# Fitting a nanobody to a helical patch of acylphosphatase

How do you grip a surface where charged and greasy side chains sit side by side? This largely helical site on acylphosphatase from Marinobacter nauticus mixes lysine, glutamate and histidine with leucine and alanine. A binder must cover the nonpolar parts while offering partners to any charges it shields from water.

Target sequence: MTINRWHLLVSGKVQGVYYRASTEQKARELGLTGWVRNLPDGRVEIVAEGEPLQLKALHEWCHEGPERAVVDEVAAQELPATQEFTDFRTTH

Starting nanobody (VHH) sequence: EVKLVESGGGLVQPGGSLRLSCAASGSISSSIIMGWYRQTPGKQRDLVADILLHGFKDYGDSVKGRFTISRDNTKNTVYLQMNSLKPEDTAVYYCYGFSRSLRGYWGQGTQVTVSS

The two are predicted to dock like this:
Amino acid sequence: MTINRWHLLVSGKVQGVYYRASTEQKARELGLTGWVRNLPDGRVEIVAEGEPLQLKALHEWCHEGPERAVVDEVAAQELPATQEFTDFRTTH
Amino acid sequence: EVKLVESGGGLVQPGGSLRLSCAASGSISSSIIMGWYRQTPGKQRDLVADILLHGFKDYGDSVKGRFTISRDNTKNTVYLQMNSLKPEDTAVYYCYGFSRSLRGYWGQGTQVTVSS
């Protein structure tokens, strides 16, 4: 079993549209751990750990987001896995 | 039910090219990831390339710069253009899809042989 870590930055109309809550729900559905937060510059930041296919599925979902979101860009970067997380949570 | 059918395999000389196709029966938009794995006898299947619904692509290290993956959602088809083929590219190539319902699907495989 391979555990990977991805850092995602989501741009667009993505704050104030339930993006964080929807991300938390989707990540848990996929069995991923990590967190999601709003950034002061208006982006949403995600760190997720889990299996490669589930991470790719989260990445694809991020381009859609919840119904009210308008996603302009999803920037993704693979990082070394730390396995520090036990759940997926919204943070600040 | 999604059924994946590969075509385009065969025998080719080193330095040659092949184009693999994989047609999906049913809606290809339900497959959020599509791609190709390959397997030599006695080894695990290795990622060759995959492509997300929105066009993001991933390649195995040994094929970067030589292989190109693409998808045509209107034809429910994914393609693998293989250039500058080497004997080590010899393998059975399997089409793979991963659905929105979190289920993986495999094709039956097509043989690619690179030999003088």
């Amino acid at each position: 079993m391979t555990i990977n870590r991805w850092h995602l930055l989501v741009s667009g109309k993505v704050q104030g549209v339930y993006y964080r809550a929807s991300t938390e729900q989707k990540a848990r559905e996929l069995g991923l751990t990590g967190w999601v937060r709003n950034l002061p510059d208006g982006r949403v930041e995600i760190v997720a750990e889990g299996e490669p296919l589930q991470l790719k599925a989260l990445h694809e979902w991020c381009h859609e987001g919840p119904e009210r979101a308008v996603v302009d860009e999803v920037a993704a970067q693979e990082l070394p896995a730390t396995q520090e997380f036990t759940d997926f949570r919204t943070t600040h | 039910e999604v059924k994946l059918v590969e075509s385009g395999g065969g025998l080719v000389q080193p330095g040659g090219s092949l184009r693999l196709s994989c047609a999906a029966s049913g809606s290809i938009s339900s497959s959020i990831i599509m791609g190709w794995y390959r397997q030599t006898p006695g080894k695990q299947r290795d990622l060759v390339a995959d492509i997300l619904l929105h066009g993001f692509k991933d390649y195995g290290d040994s094929v970067k710069g030589r292989f190109t993956i693409s998808r045509d959602n209107t034809k429910n088809t994914v393609y693998l253009q293989m250039n500058s083929l080497k004997p080590e590219d010899t393998a059975v190539y399997y089409c793979y899809g991963f659905s929105r319902s979190l289920r993986g699907y495999w094709g039956q495989g097509t043989q690619v042989t690179v030999s003088s």

All structures and outcomes here are computed, not measured, with each affinity change reflecting how a structure predictor rates that variant's interface. Numbering runs sequentially along each chain and follows no antibody scheme.

The starting model uses all three binding loops. In CDR1, I32 rests on target A57 and E60, and I33 on target L53 and K56. In CDR2, D50 and D58 form salt bridges with target K56, while L53 and H54 hydrogen-bond to target E60. In CDR3, R100 pairs with target E64. Note that both chains have an L53.

Substitutions are always made on the working design, the best so far, which is initially the starting nanobody.

## 1. I32→F

What happens when an aromatic ring replaces this CDR1 isoleucine?

Result: I32→F is expected to reduce affinity and is dropped. Isoleucine fits against target A57 and E60, whereas the phenylalanine variant cannot be placed on the target with confidence. The ring may be too bulky to sit so close to the helix.

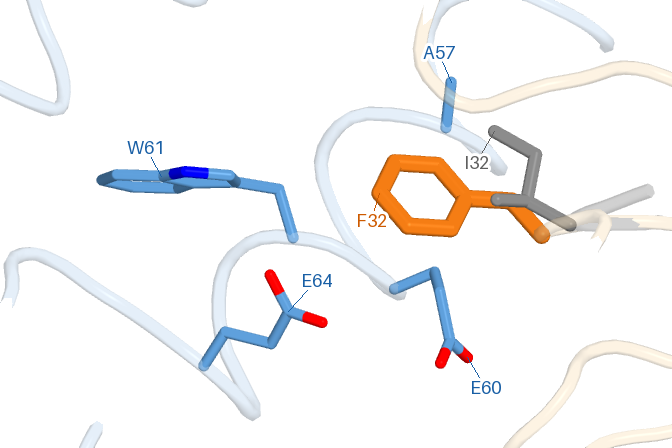
I32→F near target A57, E60, W61 and E64, with the old side chain gray, the new one orange and target residues blue. Only one of the repeated predictions is pictured each time, with dashes for its possible hydrogen bonds; the text goes by what most predictions agree on, which may be fewer bonds.

## 2. D58→T

How does trading a CDR2 aspartate for neutral threonine affect binding?

Result: Predicted affinity is about the same, so the working design keeps D58. Threonine loses the salt bridge to target K56 but still lies against it. Binder D50 also pairs with that lysine, which may make a second charge dispensable.

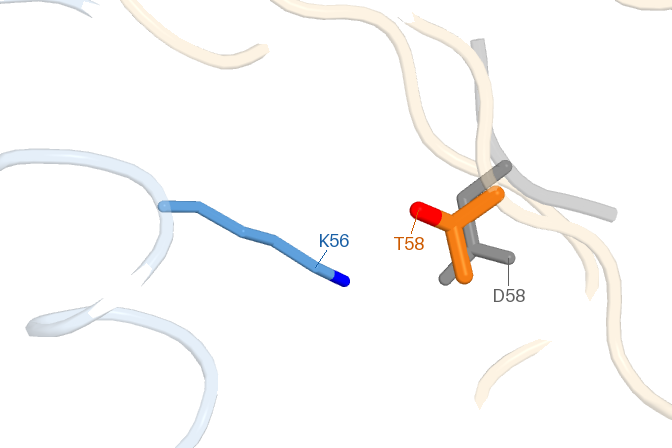
D58→T beside target K56.

## 3. D58→S

What about the smaller serine at the same position?

Result: D58→S is expected to leave affinity essentially unchanged and is not adopted. Serine only grazes target K56, so neither the aspartate's salt bridge nor its close packing seems essential in this design.

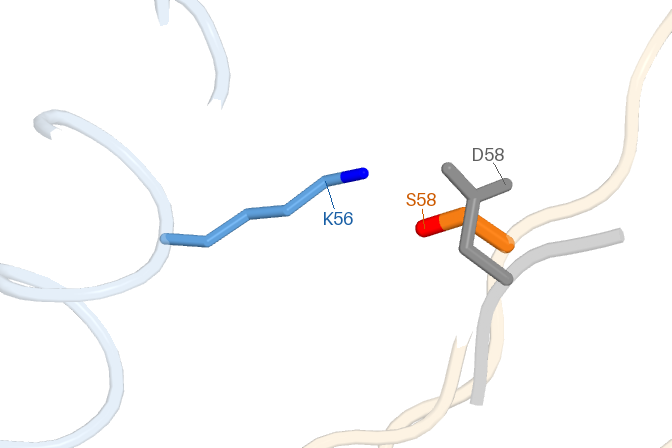
D58→S beside target K56.

## 4. F98→M

What follows when a CDR3 phenylalanine becomes flexible methionine?

Result: The substitution is expected to enhance affinity, and M98 joins the working design. Both side chains merely brush target L53, Q54 and A57, so the contacts do not explain the gain.

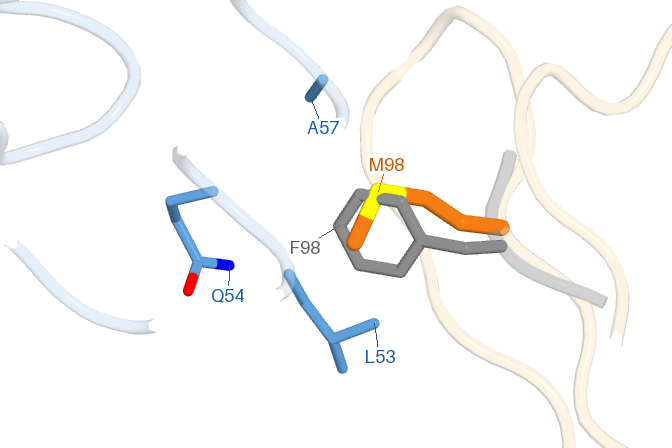
F98→M near target L53, Q54 and A57.

## 5. L53→I

Does it matter if binder L53, in CDR2, becomes its isomer?

Result: Affinity is predicted to fall, and leucine stays. It lies against target E60 and hydrogen-bonds to it through the backbone, but isoleucine yields no reliable binding arrangement. Branching nearer the backbone might disturb the loop shape behind that bond.

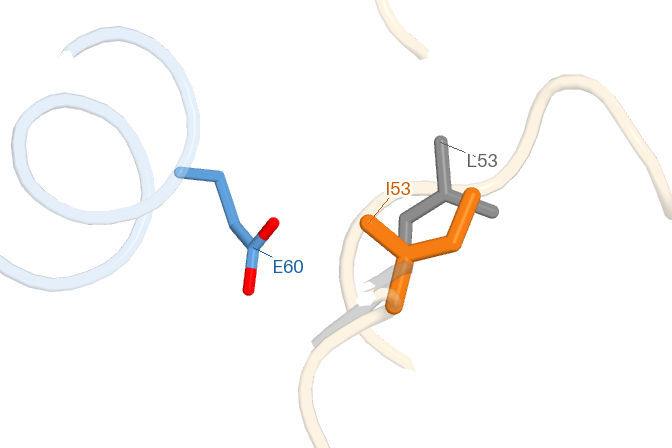
Binder L53→I beside target E60.

## 6. L52→Y

How does tyrosine fare in place of the neighboring CDR2 leucine?

Result: L52→Y is expected to reduce affinity sharply and is discarded. Leucine nestles against target K56 and H59; with tyrosine, the complex becomes uncertain. A long, rigid ring plausibly crowds this spot.

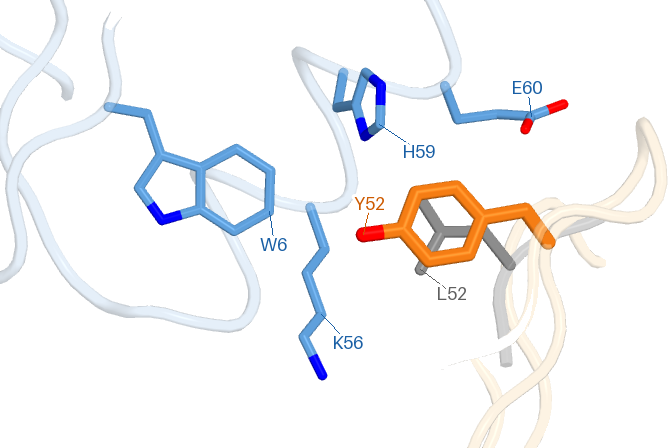
L52→Y among target W6, K56, H59 and E60.

## 7. L102→Y

What does the same exchange do in CDR3?

Result: Here it is expected to enhance affinity, and Y102 is carried forward. Leucine touches target E29 and L30. Tyrosine lies against target K26, L30 and A57 and adds a hydrogen bond to K26. A ring tipped with a hydroxyl probably suits this mix of nonpolar surface and polar groups.

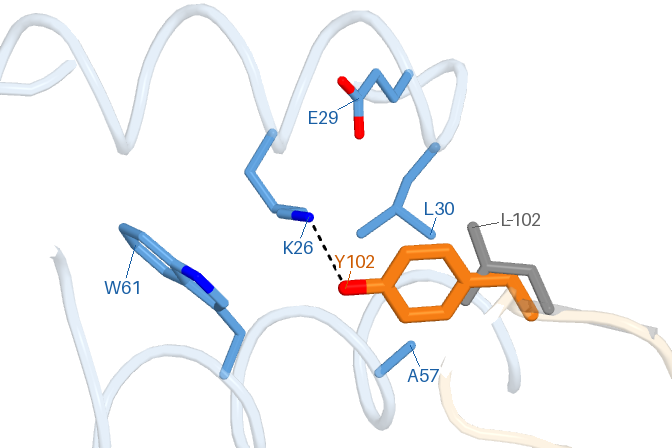
L102→Y among target K26, E29, L30, A57 and W61.

## 8. I32→W/D58→E

What comes of pairing tryptophan in CDR1 with a longer acid in CDR2?

Result: A large loss of affinity is predicted, and neither substitution is kept. Binder E58 retains the salt bridge to target K56 without the packing, while W32 loses isoleucine's hold on target A57 and E60 and finds no stable partner.

The nanobody also shifts. Its I33 moves from target L53 and K56 to E60, its M98 packs against target K56 as its D50 ceases to, and its framework Q44 meets target T2. Bulk at position 32 is a plausible cause, given design 1, but the two effects are not separated.

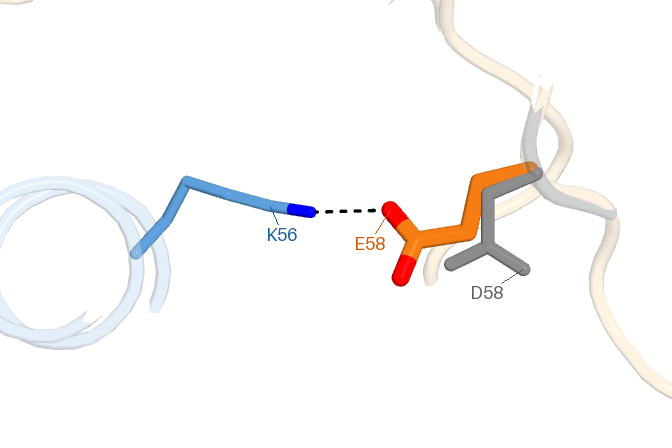
D58→E beside target K56, with the old binder laid onto the new pose.

## 9. D50→E/L52→F

Suppose two CDR2 residues grow, one staying acidic and the other nonpolar: what then?

Result: The pair is expected to reduce affinity greatly and is set aside. In the working design, D50 pairs with target K56, and L52 touches target K56, H59 and E60. The variant has no dependable placement. Crowding by a ring would echo design 6, though the longer acid could also be responsible.

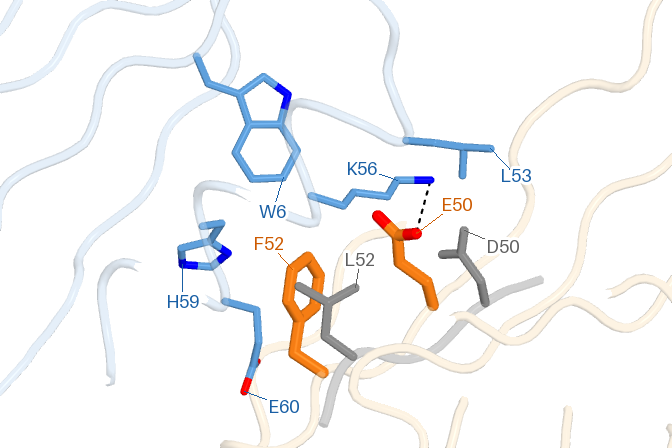
D50→E/L52→F near target W6, L53, K56, H59 and E60.

## 10. L53→H/F56→D

What if two hydrophobic CDR2 residues turn polar?

Result: Predicted affinity drops steeply, so the working design stands. Binder L53 ordinarily contacts target E60, and binder F56 covers target W6 and H59, but this variant does not dock convincingly. Aspartate is probably a poor match for those rings, although either substitution could drive the loss.

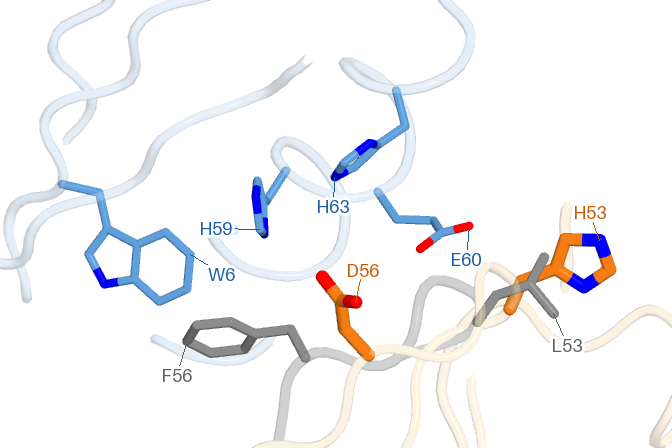
Binder L53→H/F56→D near target W6, H59, E60 and H63.

## 11. I33→M

How does an unbranched methionine compare with this CDR1 isoleucine?

Result: I33→M is expected to reduce affinity substantially and is rejected. Methionine keeps the contacts with target L53 and K56 and adds A57, yet binder Y102 loses its hydrogen bond to target K26. The longer chain may alter how the nanobody sits, so an added local contact need not help overall.

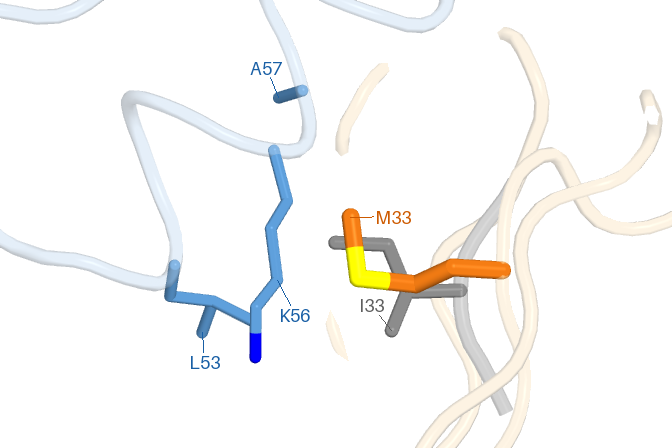
I33→M near target L53, K56 and A57.

## 12. Y96→K

What is the effect of replacing a CDR3 tyrosine with lysine?

Result: Weaker binding is predicted, and Y96 remains. Tyrosine rests against target L53, which lysine hardly reaches. A broad ring likely covers that leucine better than a slender, charged chain does.

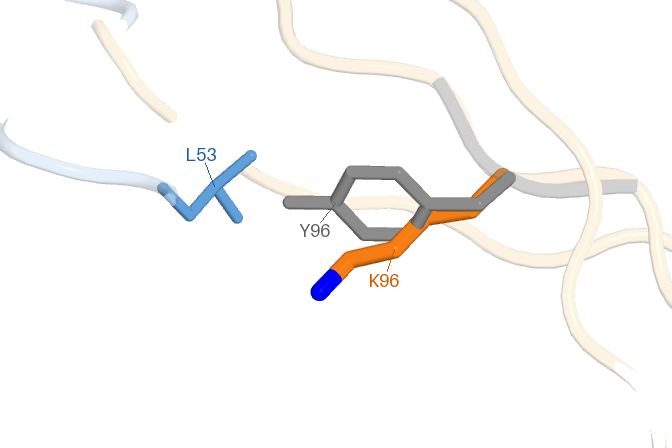
Y96→K beside target L53.

## 13. H54→Y/M98→L

How do tyrosine in CDR2 and leucine in CDR3 perform together?

Result: They are expected to reduce affinity severely, and both are dropped. Binder H54 hydrogen-bonds to target E60 through backbone and side chain and leans on target H63, while M98 makes only glancing contacts. The variant gives no trustworthy complex. Losing histidine's bonding geometry is a reasonable suspect, but neither substitution is tested alone.

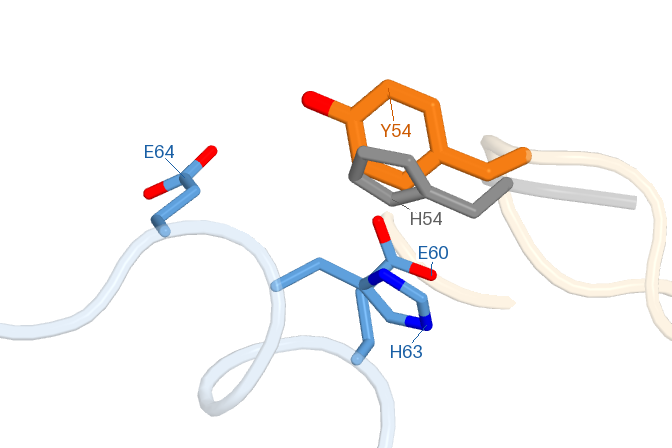
H54→Y near target E60, H63 and E64, with the variant laid onto the earlier design's pose.

## 14. S31→F

What happens when a small CDR1 serine becomes phenylalanine?

Result: S31→F is expected to enhance affinity and enters the working design alongside M98 and Y102. Neither serine nor phenylalanine touches the target consistently, so direct contacts leave this gain unexplained.

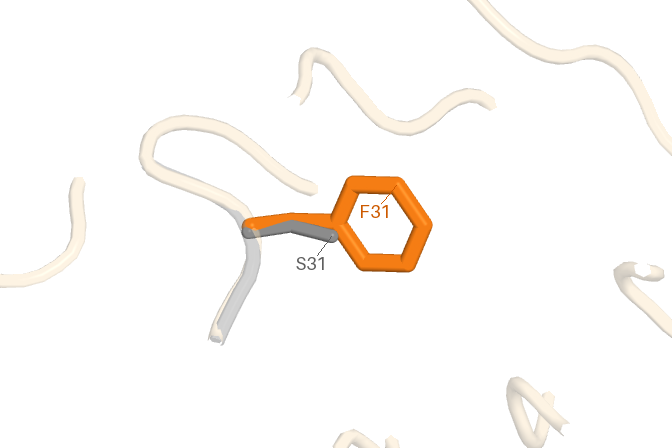
S31→F, with no target residue close enough to be drawn.

## 15. D58→G

What if CDR2 position 58 has no side chain at all?

Result: Modelled affinity declines, so D58 stays. Glycine gives up the salt bridge and packing with target K56, and binder R100 loses its bridge to target E64. Since threonine and serine are tolerated in an earlier background, added loop flexibility seems a likelier cause than lost charge alone.

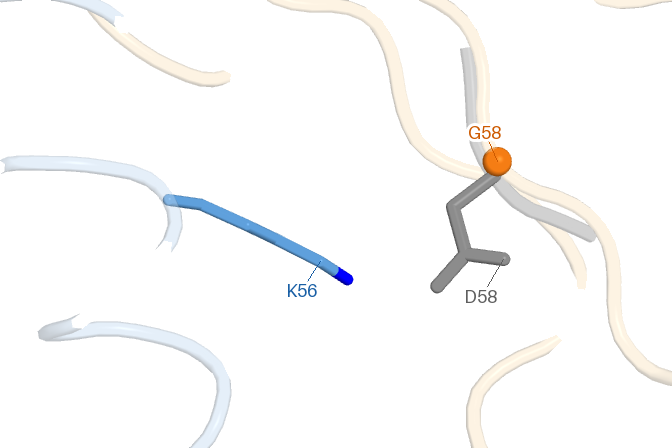
D58→G beside target K56.

## 16. M98→F

With F31 and Y102 in place, how does phenylalanine do back at CDR3 position 98?

Result: The reversal is expected to reduce affinity, and M98 is retained. Both residues now sit against target L53, but with phenylalanine, binder Y102 stops packing against target K26. The preference agrees with design 4 and may act through the rest of the loop.

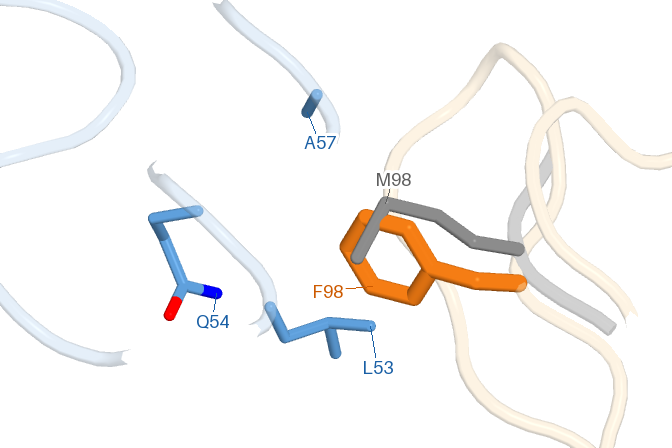
M98→F near target L53, Q54 and A57.

## 17. L52→S/G104→D

What do a small hydroxyl side chain in CDR2 and a new acid in CDR3 do together?

Result: The pair is expected to enhance affinity, and both are kept. Where leucine touches target K56 and H59, serine touches K56 and E60 and hydrogen-bonds to E60. Binder position 104 has no lasting target contact before or after.

Elsewhere, binder I33 gains target A57, and binder F56 gains target K56 and A76. Binder D50 and D58 lose packing against target K56, as does binder L53 against target E60, though their polar bonds persist. Serine may let the loop settle differently while bonding to the glutamate, but its share cannot be separated from that of D104.

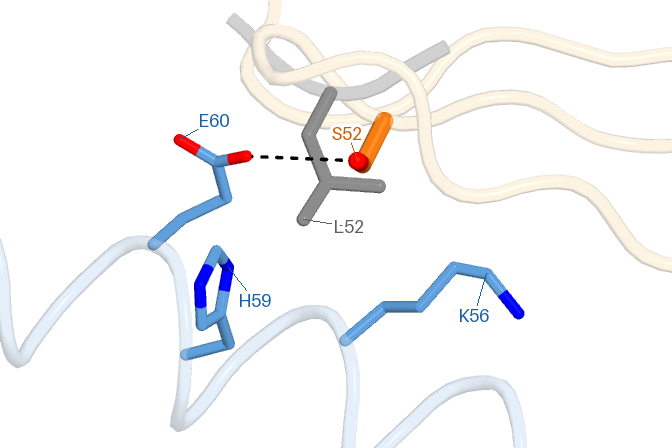
L52→S near target K56, H59 and E60.

## What this target asks of a binder

The best design overall carries S31→F/L52→S/F98→M/L102→Y/G104→D and is predicted to bind far more strongly than the start, with a confidently modelled interface.

Final sequence: EVKLVESGGGLVQPGGSLRLSCAASGSISSFIIMGWYRQTPGKQRDLVADISLHGFKDYGDSVKGRFTISRDNTKNTVYLQMNSLKPEDTAVYYCYGMSRSYRDYWGQGTQVTVSS

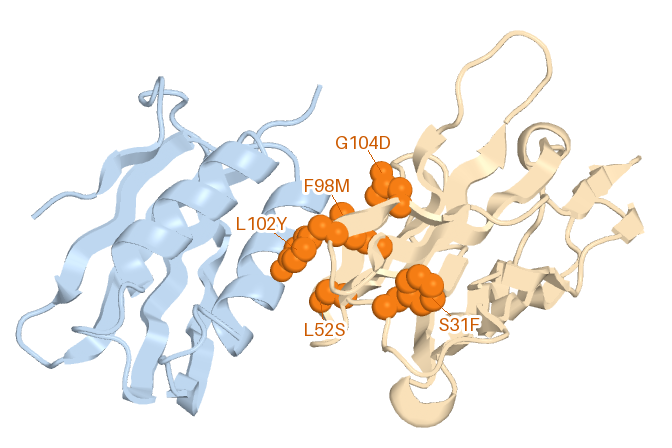
The whole final complex, with the target pale blue, the binder pale orange and side chains that differ from the start as orange spheres.

The predictions favor polar partners for the target's helical charges. Binder D50 and D58 pair with target K56, binder S52, H54 and the L53 backbone hydrogen-bond to target E60, and binder R100 pairs with target E64. Position 58 tolerates threonine or serine in the starting design.

Around these bonds, they favor closely fitted nonpolar side chains. Isoleucines at binder positions 32 and 33 cover the helix around target A57, binder F56 lies against target W6, K56, H59 and A76, and binder Y96 and M98 cover target L53. In the final model, binder Y102 rests on target K26, A57 and W61 and hydrogen-bonds to the W61 backbone. Binder F31 is favored for no evident reason, and S52 and D104 are supported only as a pair.

The predictions argue against aromatic rings at binder positions 32 and 52, methionine at 33, isoleucine at 53, glycine at 58, lysine at 96 and phenylalanine at 98. Replacements of D50, H54 and F56 also fare poorly, though each is tried only alongside another substitution. At this site, shape appears to matter even between chemically similar side chains.